The target is a nitroreductase from Actinomycetota.

Target sequence: MDVREINKRVIAQYRAGAEIEGMRRDRLLLLTTTGRRSGAPHTTPMMFHRDGDRVLVIASNQGAPRHPEWYLNLSADPAVTVELGDETYSATAQPLRDEDYDRVWADITRRYPFFADHEKQAGRTIPVVALRRMP

Starting minibinder sequence: SLSRMVFEYFTEELKKLAKKYKKGEFTEGDARNYKSYAAAAKILAGGKPGSPEFLDAMLEFMA

Structure prediction before any mutation:
């Protein structure tokens, strides 16, 4: 099954405000990054995790050894667009570091044990990225 | 259906991991992913949509 086809369907249903079969819409967001080679917008649906007032996304790429393209894009240009619920807003992407990362990763893997499995398969540190809303 | 498409994704990944096992290339990380993907696939095949475990299986795809 092609992941791109699945993602296209999720994006369409999310933007329509429709129920998404088997998913809670309130657990997902759409992230739009600027393609680092094309300069074109790329929209990816993903789960998010809240840490206080922060909205965090996890670049596990389902445990693949390579980072997901959206993470590489935001590493080159941290200006991103977030669609969360009925809001669309601009944000600055900021990867977590050091003790902040360690605390949050422990919380994430406790709530979603599959991320610990993804970490071991990937053989890399899984980035966690804060999406800081711009005024 | 979206859950059927996600189920097929996990079963395709399980087939890839089974090939690694037959080739003697199966790692401890592969074994953990196999267990996780097999559990997710089983839930999506027979579980109740909207249950916590069904939602987590769908979320693993969105990770």
């Amino acid at each position: 099954m092609d992941v791109r086809e699945i993602n296209k369907r999720v994006i369409a249903q999310y933007r329509a405000g429709a129920e998404i079969e088997g998913m809670r819409r309130d657990r997902l967001l759409l992230l739009t990054t600027t393609g680092r080679r094309s300069g074109a917008p790329h929209t990816t649906p993903m789960m998010f995790h809240r840490d206080g007032d922060r909205v965090l996304v996890i670049a596990s790429n389902q445990g693949a050894p390579r980072h997901p393209e959206w993470y590489l894009n935001l590493s080159a240009d941290p200006a991103v667009t977030v669609e969360l619920g009925d809001e669309t807003y601009s944000a600055t992407a900021q990867p977590l570091r050091d003790e902040d990362y360690d605390r949050v990763w422990a919380d994430i893997t406790r709530r979603y044990p599959f991320f610990a499995d993804h970490e071991k398969q990937a053989g890399r540190t899984i980035p966690v990225v804060a999406l800081r809303r711009m005024p | 259906s979206l859950s059927r498409m996600v189920f097929e994704y996990f079963t395709e990944e399980l087939k890839k991991l089974a090939k690694k096992y037959k080739k003697g290339e199966f790692t401890e990380g592969d074994a953990r992913n196999y267990k996780s993907y097999a559990a997710a696939a089983k839930i999506l095949a027979g579980g109740k949509p909207g249950s916590p475990e069904f939602l987590d299986a769908m979320l693993e795809f969105m990770a």

All structures and binding outcomes here are computed predictions, not measurements.

In the first trial, the starting design is the incumbent, or best so far. Its Arg32 touches target Lys120, while its Glu60 rests against target Phe114 and hydrogen-bonds to His118. Is changing arginine 32 to lysine and glutamate 60 to lysine neutral for predicted binding?

Result: Yes, it is predicted to be about neutral, and the incumbent stays. Lys32 adds contact with target Asp117 but sits near the like-charged Lys120. Lys60 keeps Phe114 and loses His118. Gains and losses may cancel.

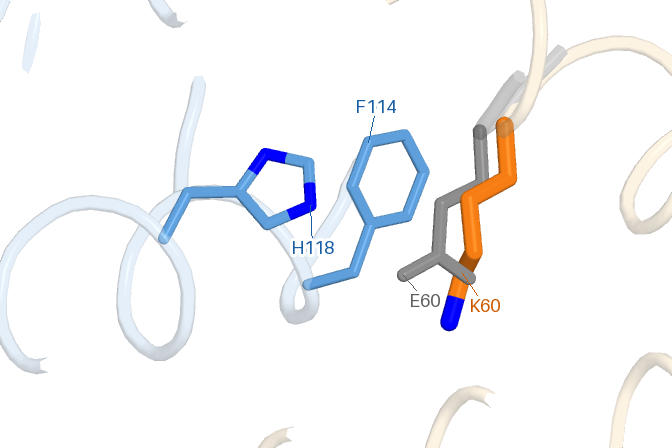
Glutamate 60 to lysine near target Phe114 and His118, with the old side chain gray, the new one orange and target residues blue. These views use one predicted model apiece and draw its polar contacts as dashes; the description keeps to bonds found in a majority of the models.

Binder Phe54 lies against target Gly22. The terminal Ala63 touches target Phe114 and Phe115, and its backbone bonds to Ser60. Would phenylalanine 54 to tyrosine, with alanine 63 to leucine, help or hurt?

Result: Hurt, the prediction says. Tyr54 only grazes Gly22. Leu63 adds target His118 and backbone bonds to Asn61 and Gln62, but binder Glu60 loses Phe114 and its His118 bond. The larger leucine may crowd it out.

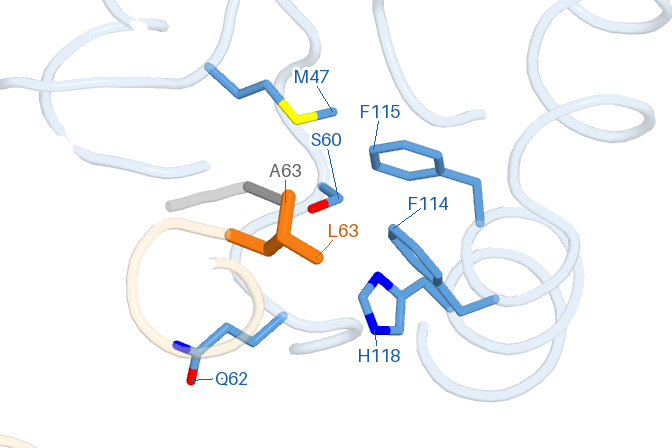
Alanine 63 to leucine beside target Phe114, Phe115 and His118.

Binder Leu2 touches target Val10 and Met23, Arg32 meets Lys120, and Met62 nestles among target Met23, Leu28, Pro45 and Met46. Is poorer binding expected from leucine 2 to phenylalanine, arginine 32 to isoleucine and methionine 62 to glutamine?

Result: Yes, the predicted binding is weaker. Phe2 and Ile32 widen their contacts, but Gln62 loses Met23, and the binder's first helix loosens its hold on target Met1 and Glu5. A polar amide probably suits the greasy pocket around position 62 poorly.

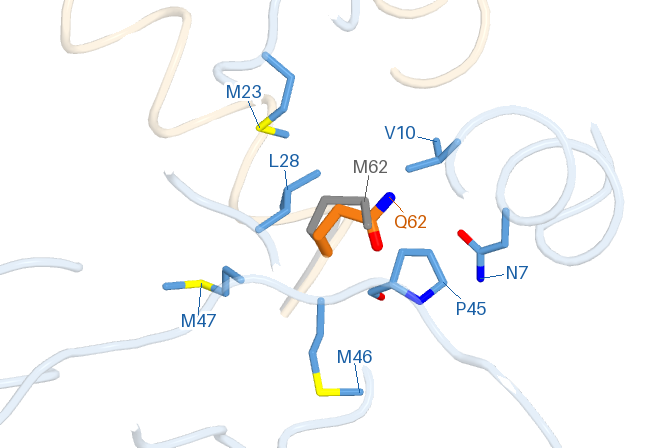
Methionine 62 to glutamine among target Met23, Leu28, Pro45 and Met46.

Binder Leu2 and Met62 both touch target Met23. Are leucine 2 to glutamine and methionine 62 to isoleucine predicted to make a weaker or stronger partner?

Result: A far weaker one, as modelled, with no reliable placement on the target. Glutamine may sacrifice hydrophobic contact, and branched isoleucine may not fit where flexible methionine does.

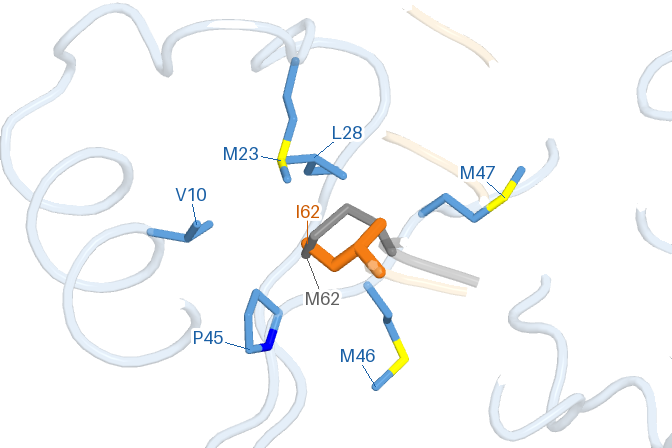
Methionine 62 to isoleucine near target Met23, Leu28 and Pro45.

Binder Arg32 and Asn33 touch target Lys120 and Gln121, respectively, and the backbone of Met62 hydrogen-bonds with that of target Met47. Is it neutral to change arginine 32 to leucine, asparagine 33 to arginine and methionine 62 to proline?

Result: No, it is predicted to be detrimental, and the pose is uncertain. Proline lacks a backbone NH and restricts the chain, so it could disrupt the pairing with Met47.

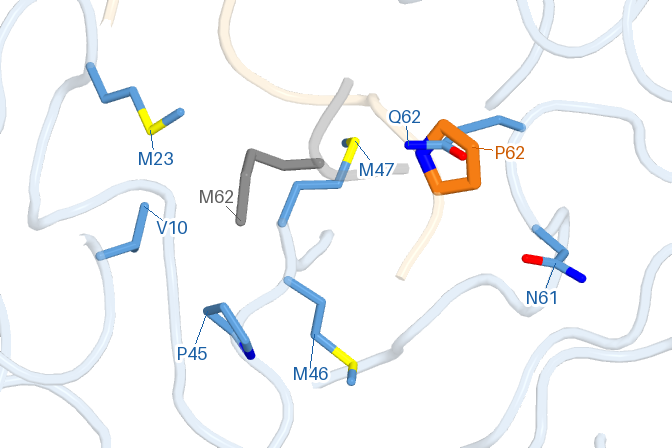
Methionine 62 to proline, laid onto the earlier design's pose, near target Pro45, Met46 and Met47.

Binder Leu2 and Ser3 both hydrogen-bond to target Glu21, the leucine through its backbone, and Leu55 touches target Met23 and Arg24. Would leucine 2 to histidine, serine 3 to aspartate and leucine 55 to alanine help or hurt?

Result: They hurt badly in the prediction, which settles on no dependable pose. Aspartate may repel Glu21, while replacing both leucines probably strips hydrophobic cover from Met23.

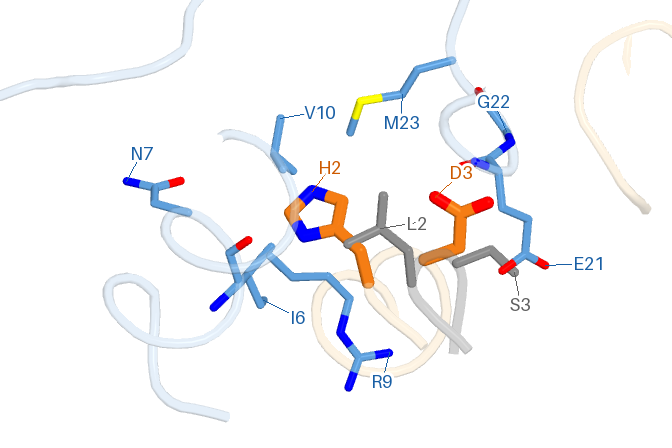
Leucine 2 to histidine and serine 3 to aspartate, laid onto the earlier design's pose, near target Val10, Glu21 and Met23.

Binder Leu59 touches target Met47 and Tyr112, Phe61 covers Val3 and Ile6, and Ala63 meets Phe114 and Phe115. Would one anticipate a drop in predicted binding from leucine 59 to glycine, phenylalanine 61 to tyrosine and alanine 63 to tyrosine?

Result: Yes, the computed binding is weaker. Gly59 makes no lasting contact. Tyr61 trades target Val3 for a hydrogen bond to Asn7, and Tyr63 trades Phe115 for Met47. Binder Glu60 again loses Phe114 and its His118 bond, suggesting that bulk at 63 disturbs it.

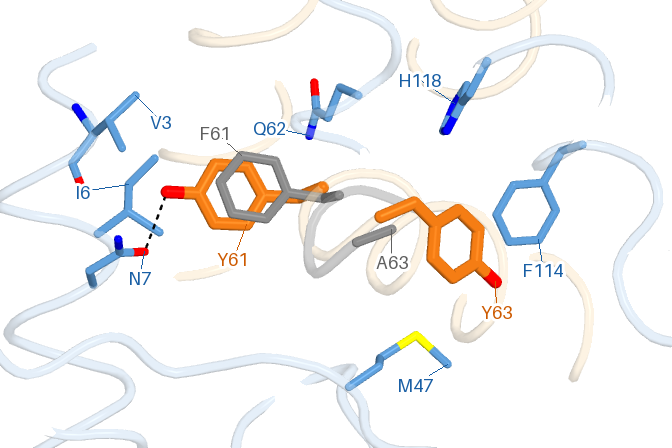
Alanine 63 to tyrosine and phenylalanine 61 to tyrosine, with target Ile6, Asn7, Met47 and Phe114.

Binder Leu2 sits against target Val10 and Met23, and Ala63 against Phe114 and Phe115. Is the variant with leucine 2 to methionine and alanine 63 to glutamine modelled as a weaker or stronger partner?

Result: Weaker, by prediction, and its position is unclear. Methionine keeps the hydrophobic character, so perhaps leucine's shape matters, or glutamine is too large for the terminal site.

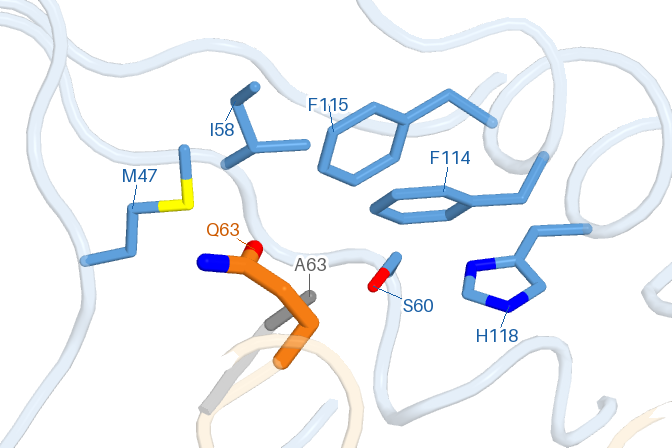
Alanine 63 to glutamine near target Ser60, Phe114 and Phe115.

Alongside binder Leu2 at target Val10, Glu8 touches target Met1, and Tyr37 hydrogen-bonds to the backbone of target Gln62. Does computed binding stay the same with leucine 2 to phenylalanine, glutamate 8 to serine and tyrosine 37 to serine?

Result: No, a large loss is predicted, with no trustworthy pose. An earlier variant carrying Phe2 still docks, so the serines, probably too short to reach the old partners, may contribute.

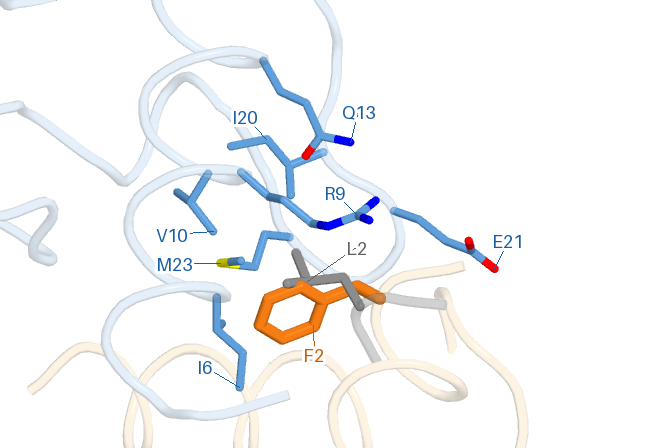
Leucine 2 to phenylalanine near target Val10, Glu21 and Met23.

Binder Arg32 touches target Lys120, Ala40 has no stable target contact, and Ala63 lies by target Ser60, Phe114 and Phe115. Would arginine 32 to lysine, alanine 40 to leucine and alanine 63 to serine help or hurt?

Result: They help greatly in the prediction, and all three carry forward in the new incumbent. Lys32 adds target Gln121. Ser63 hydrogen-bonds to target Ser60 and the Gln62 backbone and touches Met47 and Phe115, so a small polar residue seems to suit this site. Leu40 stays off the target and might stabilize the binder itself. No mutation can be credited alone.

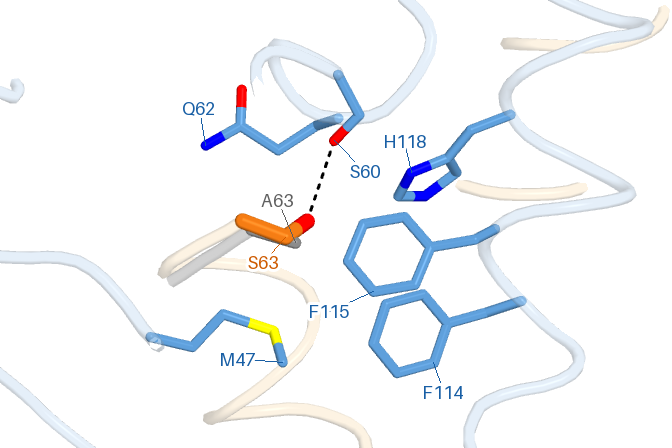
Alanine 63 to serine among target Met47, Ser60, Gln62 and Phe115.

In this incumbent, Ala41 has no persistent target contact and Leu55 rests against target Gly22. Is poorer binding expected from alanine 41 to valine and leucine 55 to lysine?

Result: Yes, poorer binding is expected. Val41 remains off the target, Lys55 only brushes Gly22, and binder Asn33 loses a hydrogen bond to target Gln121. Lysine may cover this loop less well, and valine may strain its own helix.

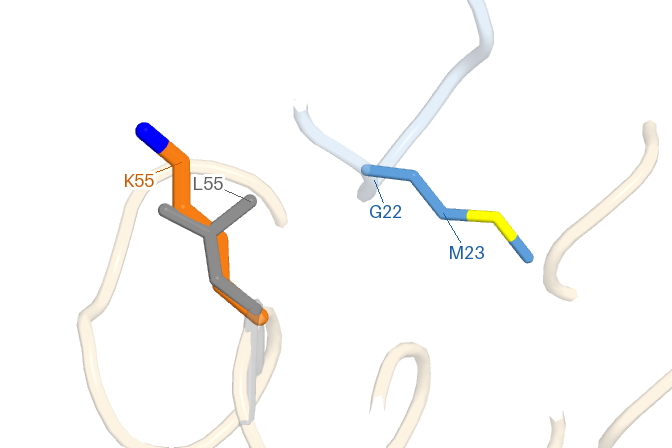
Leucine 55 to lysine near target Gly22 and Met23.

Binder Leu55 meets target Gly22, Glu60 bonds to His118, and Phe61 covers Val3 and Ile6, with a backbone bond to Gln62. Are leucine 55 to alanine, glutamate 60 to lysine and phenylalanine 61 to valine expected to make a weaker or stronger partner?

Result: Weaker, as computed. Ala55 only skims the target, Lys60 loses His118 while taking up a backbone bond to Gln62, and Val61 keeps just Ile6. Binder Ser3 also releases target Glu21. Lys60 appears earlier in a neutral pair, so the shrunken hydrophobic side chains are plausible causes.

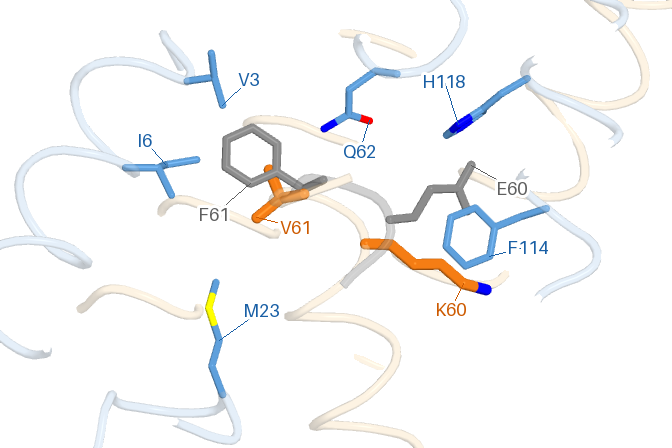
Phenylalanine 61 to valine and glutamate 60 to lysine, with target Val3, Ile6, Phe114 and His118.

Binder Val6 touches target Ile6, while the loop residue Pro49 makes no regular contact. Is changing valine 6 to leucine and proline 49 to glutamate neutral?

Result: No, it is predicted to be beneficial, and both mutations join the incumbent. Leu6 still touches Ile6, and Glu49 just grazes target Gly22. Binder Tyr9 gains target Ile6, and Leu2 gains Arg9 and Glu21 while losing Met23. Leucine favors helices more than valine does and may seat the first helix better, though the contacts do not clearly explain the gain.

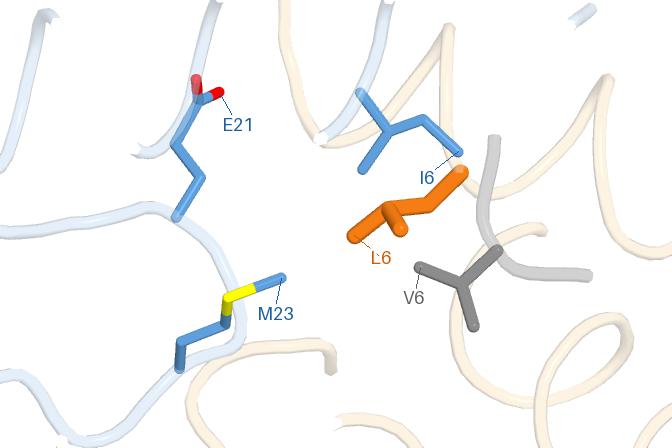
Valine 6 to leucine near target Ile6, Glu21 and Met23.

Binder Leu2 now touches target Arg9, Val10 and Glu21, Pro52 brushes Arg24, and Ser63 meets Ser60 and Phe115. Would leucine 2 to alanine, proline 52 to alanine and serine 63 to alanine help or hurt?

Result: Hurt, and severely, according to the prediction; no convincing pose emerges. The starting design docks while carrying Ala63, so lost hydrophobic bulk at position 2 or lost rigidity at 52 may matter more.

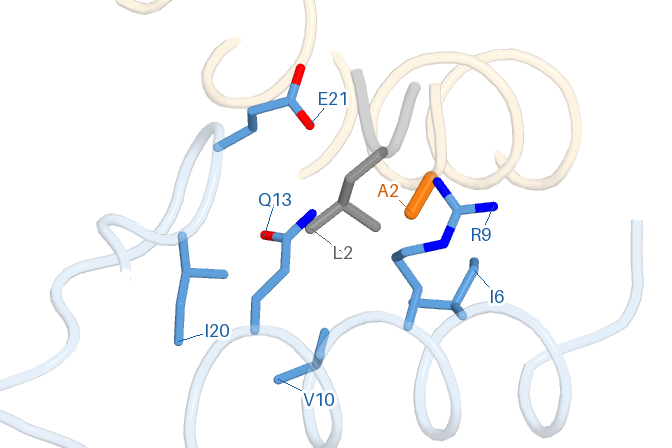
Leucine 2 to alanine, laid onto the earlier design's pose, near target Arg9, Val10 and Glu21.

Binder Leu2 lies beside target Arg9 and Val10, and Leu55 now spans target Gly22, Met23 and Arg24. Would one anticipate a drop in modelled binding from leucine 2 to lysine and leucine 55 to phenylalanine?

Result: Yes, the predicted binding is much weaker, and the placement is unreliable. Lysine would put positive charge near Arg9, and a rigid ring may fit the target loop poorly.

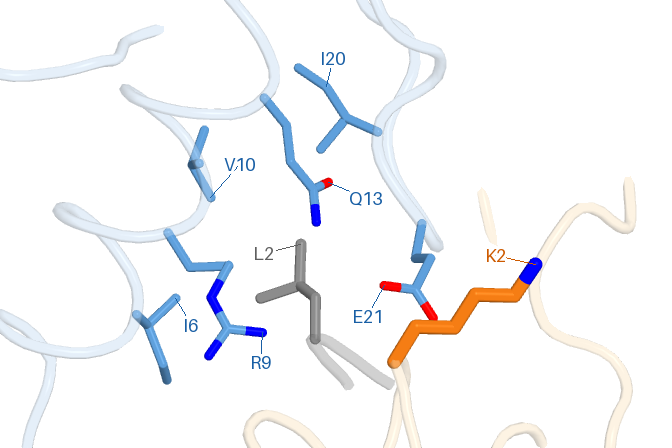
Leucine 2 to lysine, laid onto the earlier design's pose, near target Arg9, Val10 and Glu21.

Binder Glu8 and Glu12 touch target Met1, with Glu12 bonding to its backbone, and Glu60 bonds to target His118. Are glutamate 8 to phenylalanine, glutamate 12 to tryptophan and glutamate 60 to tyrosine predicted to make a weaker or stronger partner?

Result: Far weaker, as modelled, with no well-defined complex. The bulky rings probably forfeit the glutamates' hydrogen bonds and may crowd the interface.

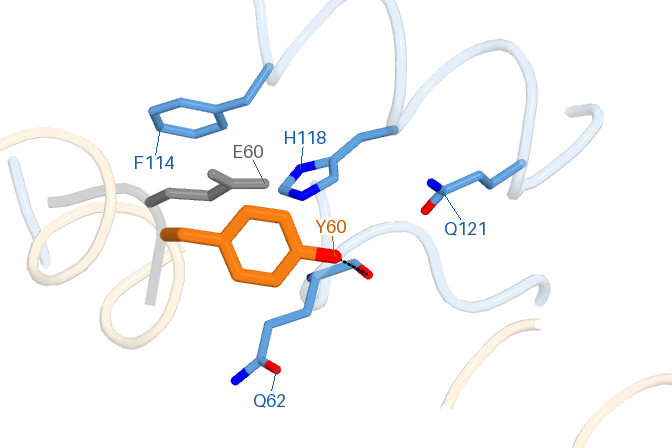
Glutamate 60 to tyrosine near target Phe114, His118 and Gln121.

The best design overall carries Leu6, Lys32, Leu40, Glu49 and Ser63. It is predicted to bind far better than the start, with a confidently modelled interface.

Final sequence: SLSRMLFEYFTEELKKLAKKYKKGEFTEGDAKNYKSYAALAKILAGGKEGSPEFLDAMLEFMS

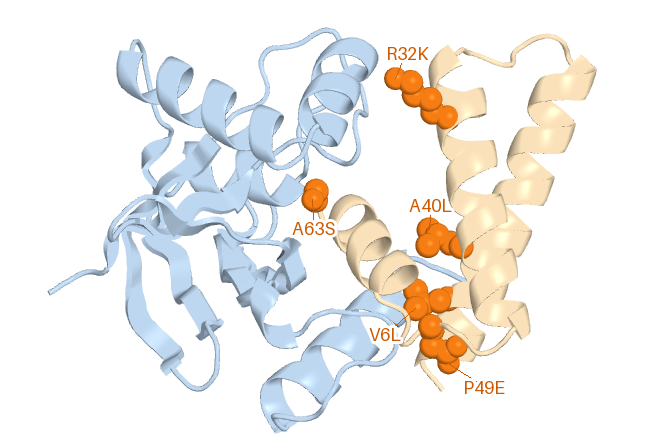
The final complex, with the target pale blue, the binder pale orange and side chains that differ from the start as orange spheres.

What does this target want from a binder? The predictions favor hydrophobic contact from the first and third helices, edged by polar bonds, although mutations always come in groups, so individual roles are inferred.

On the binder's first helix, they favor leucine at 2 against target Val10, with Met5, Leu6 and Tyr9 around target Ile6. Ser3 bonds to target Glu21, and Glu12 to the Met1 backbone.

On the third, they favor leucines at 55 and 59, phenylalanine at 61, and methionine at 62, which contacts target Met23, Leu28 and Pro45 while pairing its backbone with Met47. The tail suits a small residue at 63, serine in the best design, leaving Glu60 room to bond to target His118. Binder Lys32 and Asp56 add salt bridges to target Asp117 and Arg24, respectively.

The predictions argue against replacing binder Leu2, Leu55 or Met62, shrinking Leu59 or Phe61, putting bulk at 63, or swapping the interface glutamates together for aromatic rings.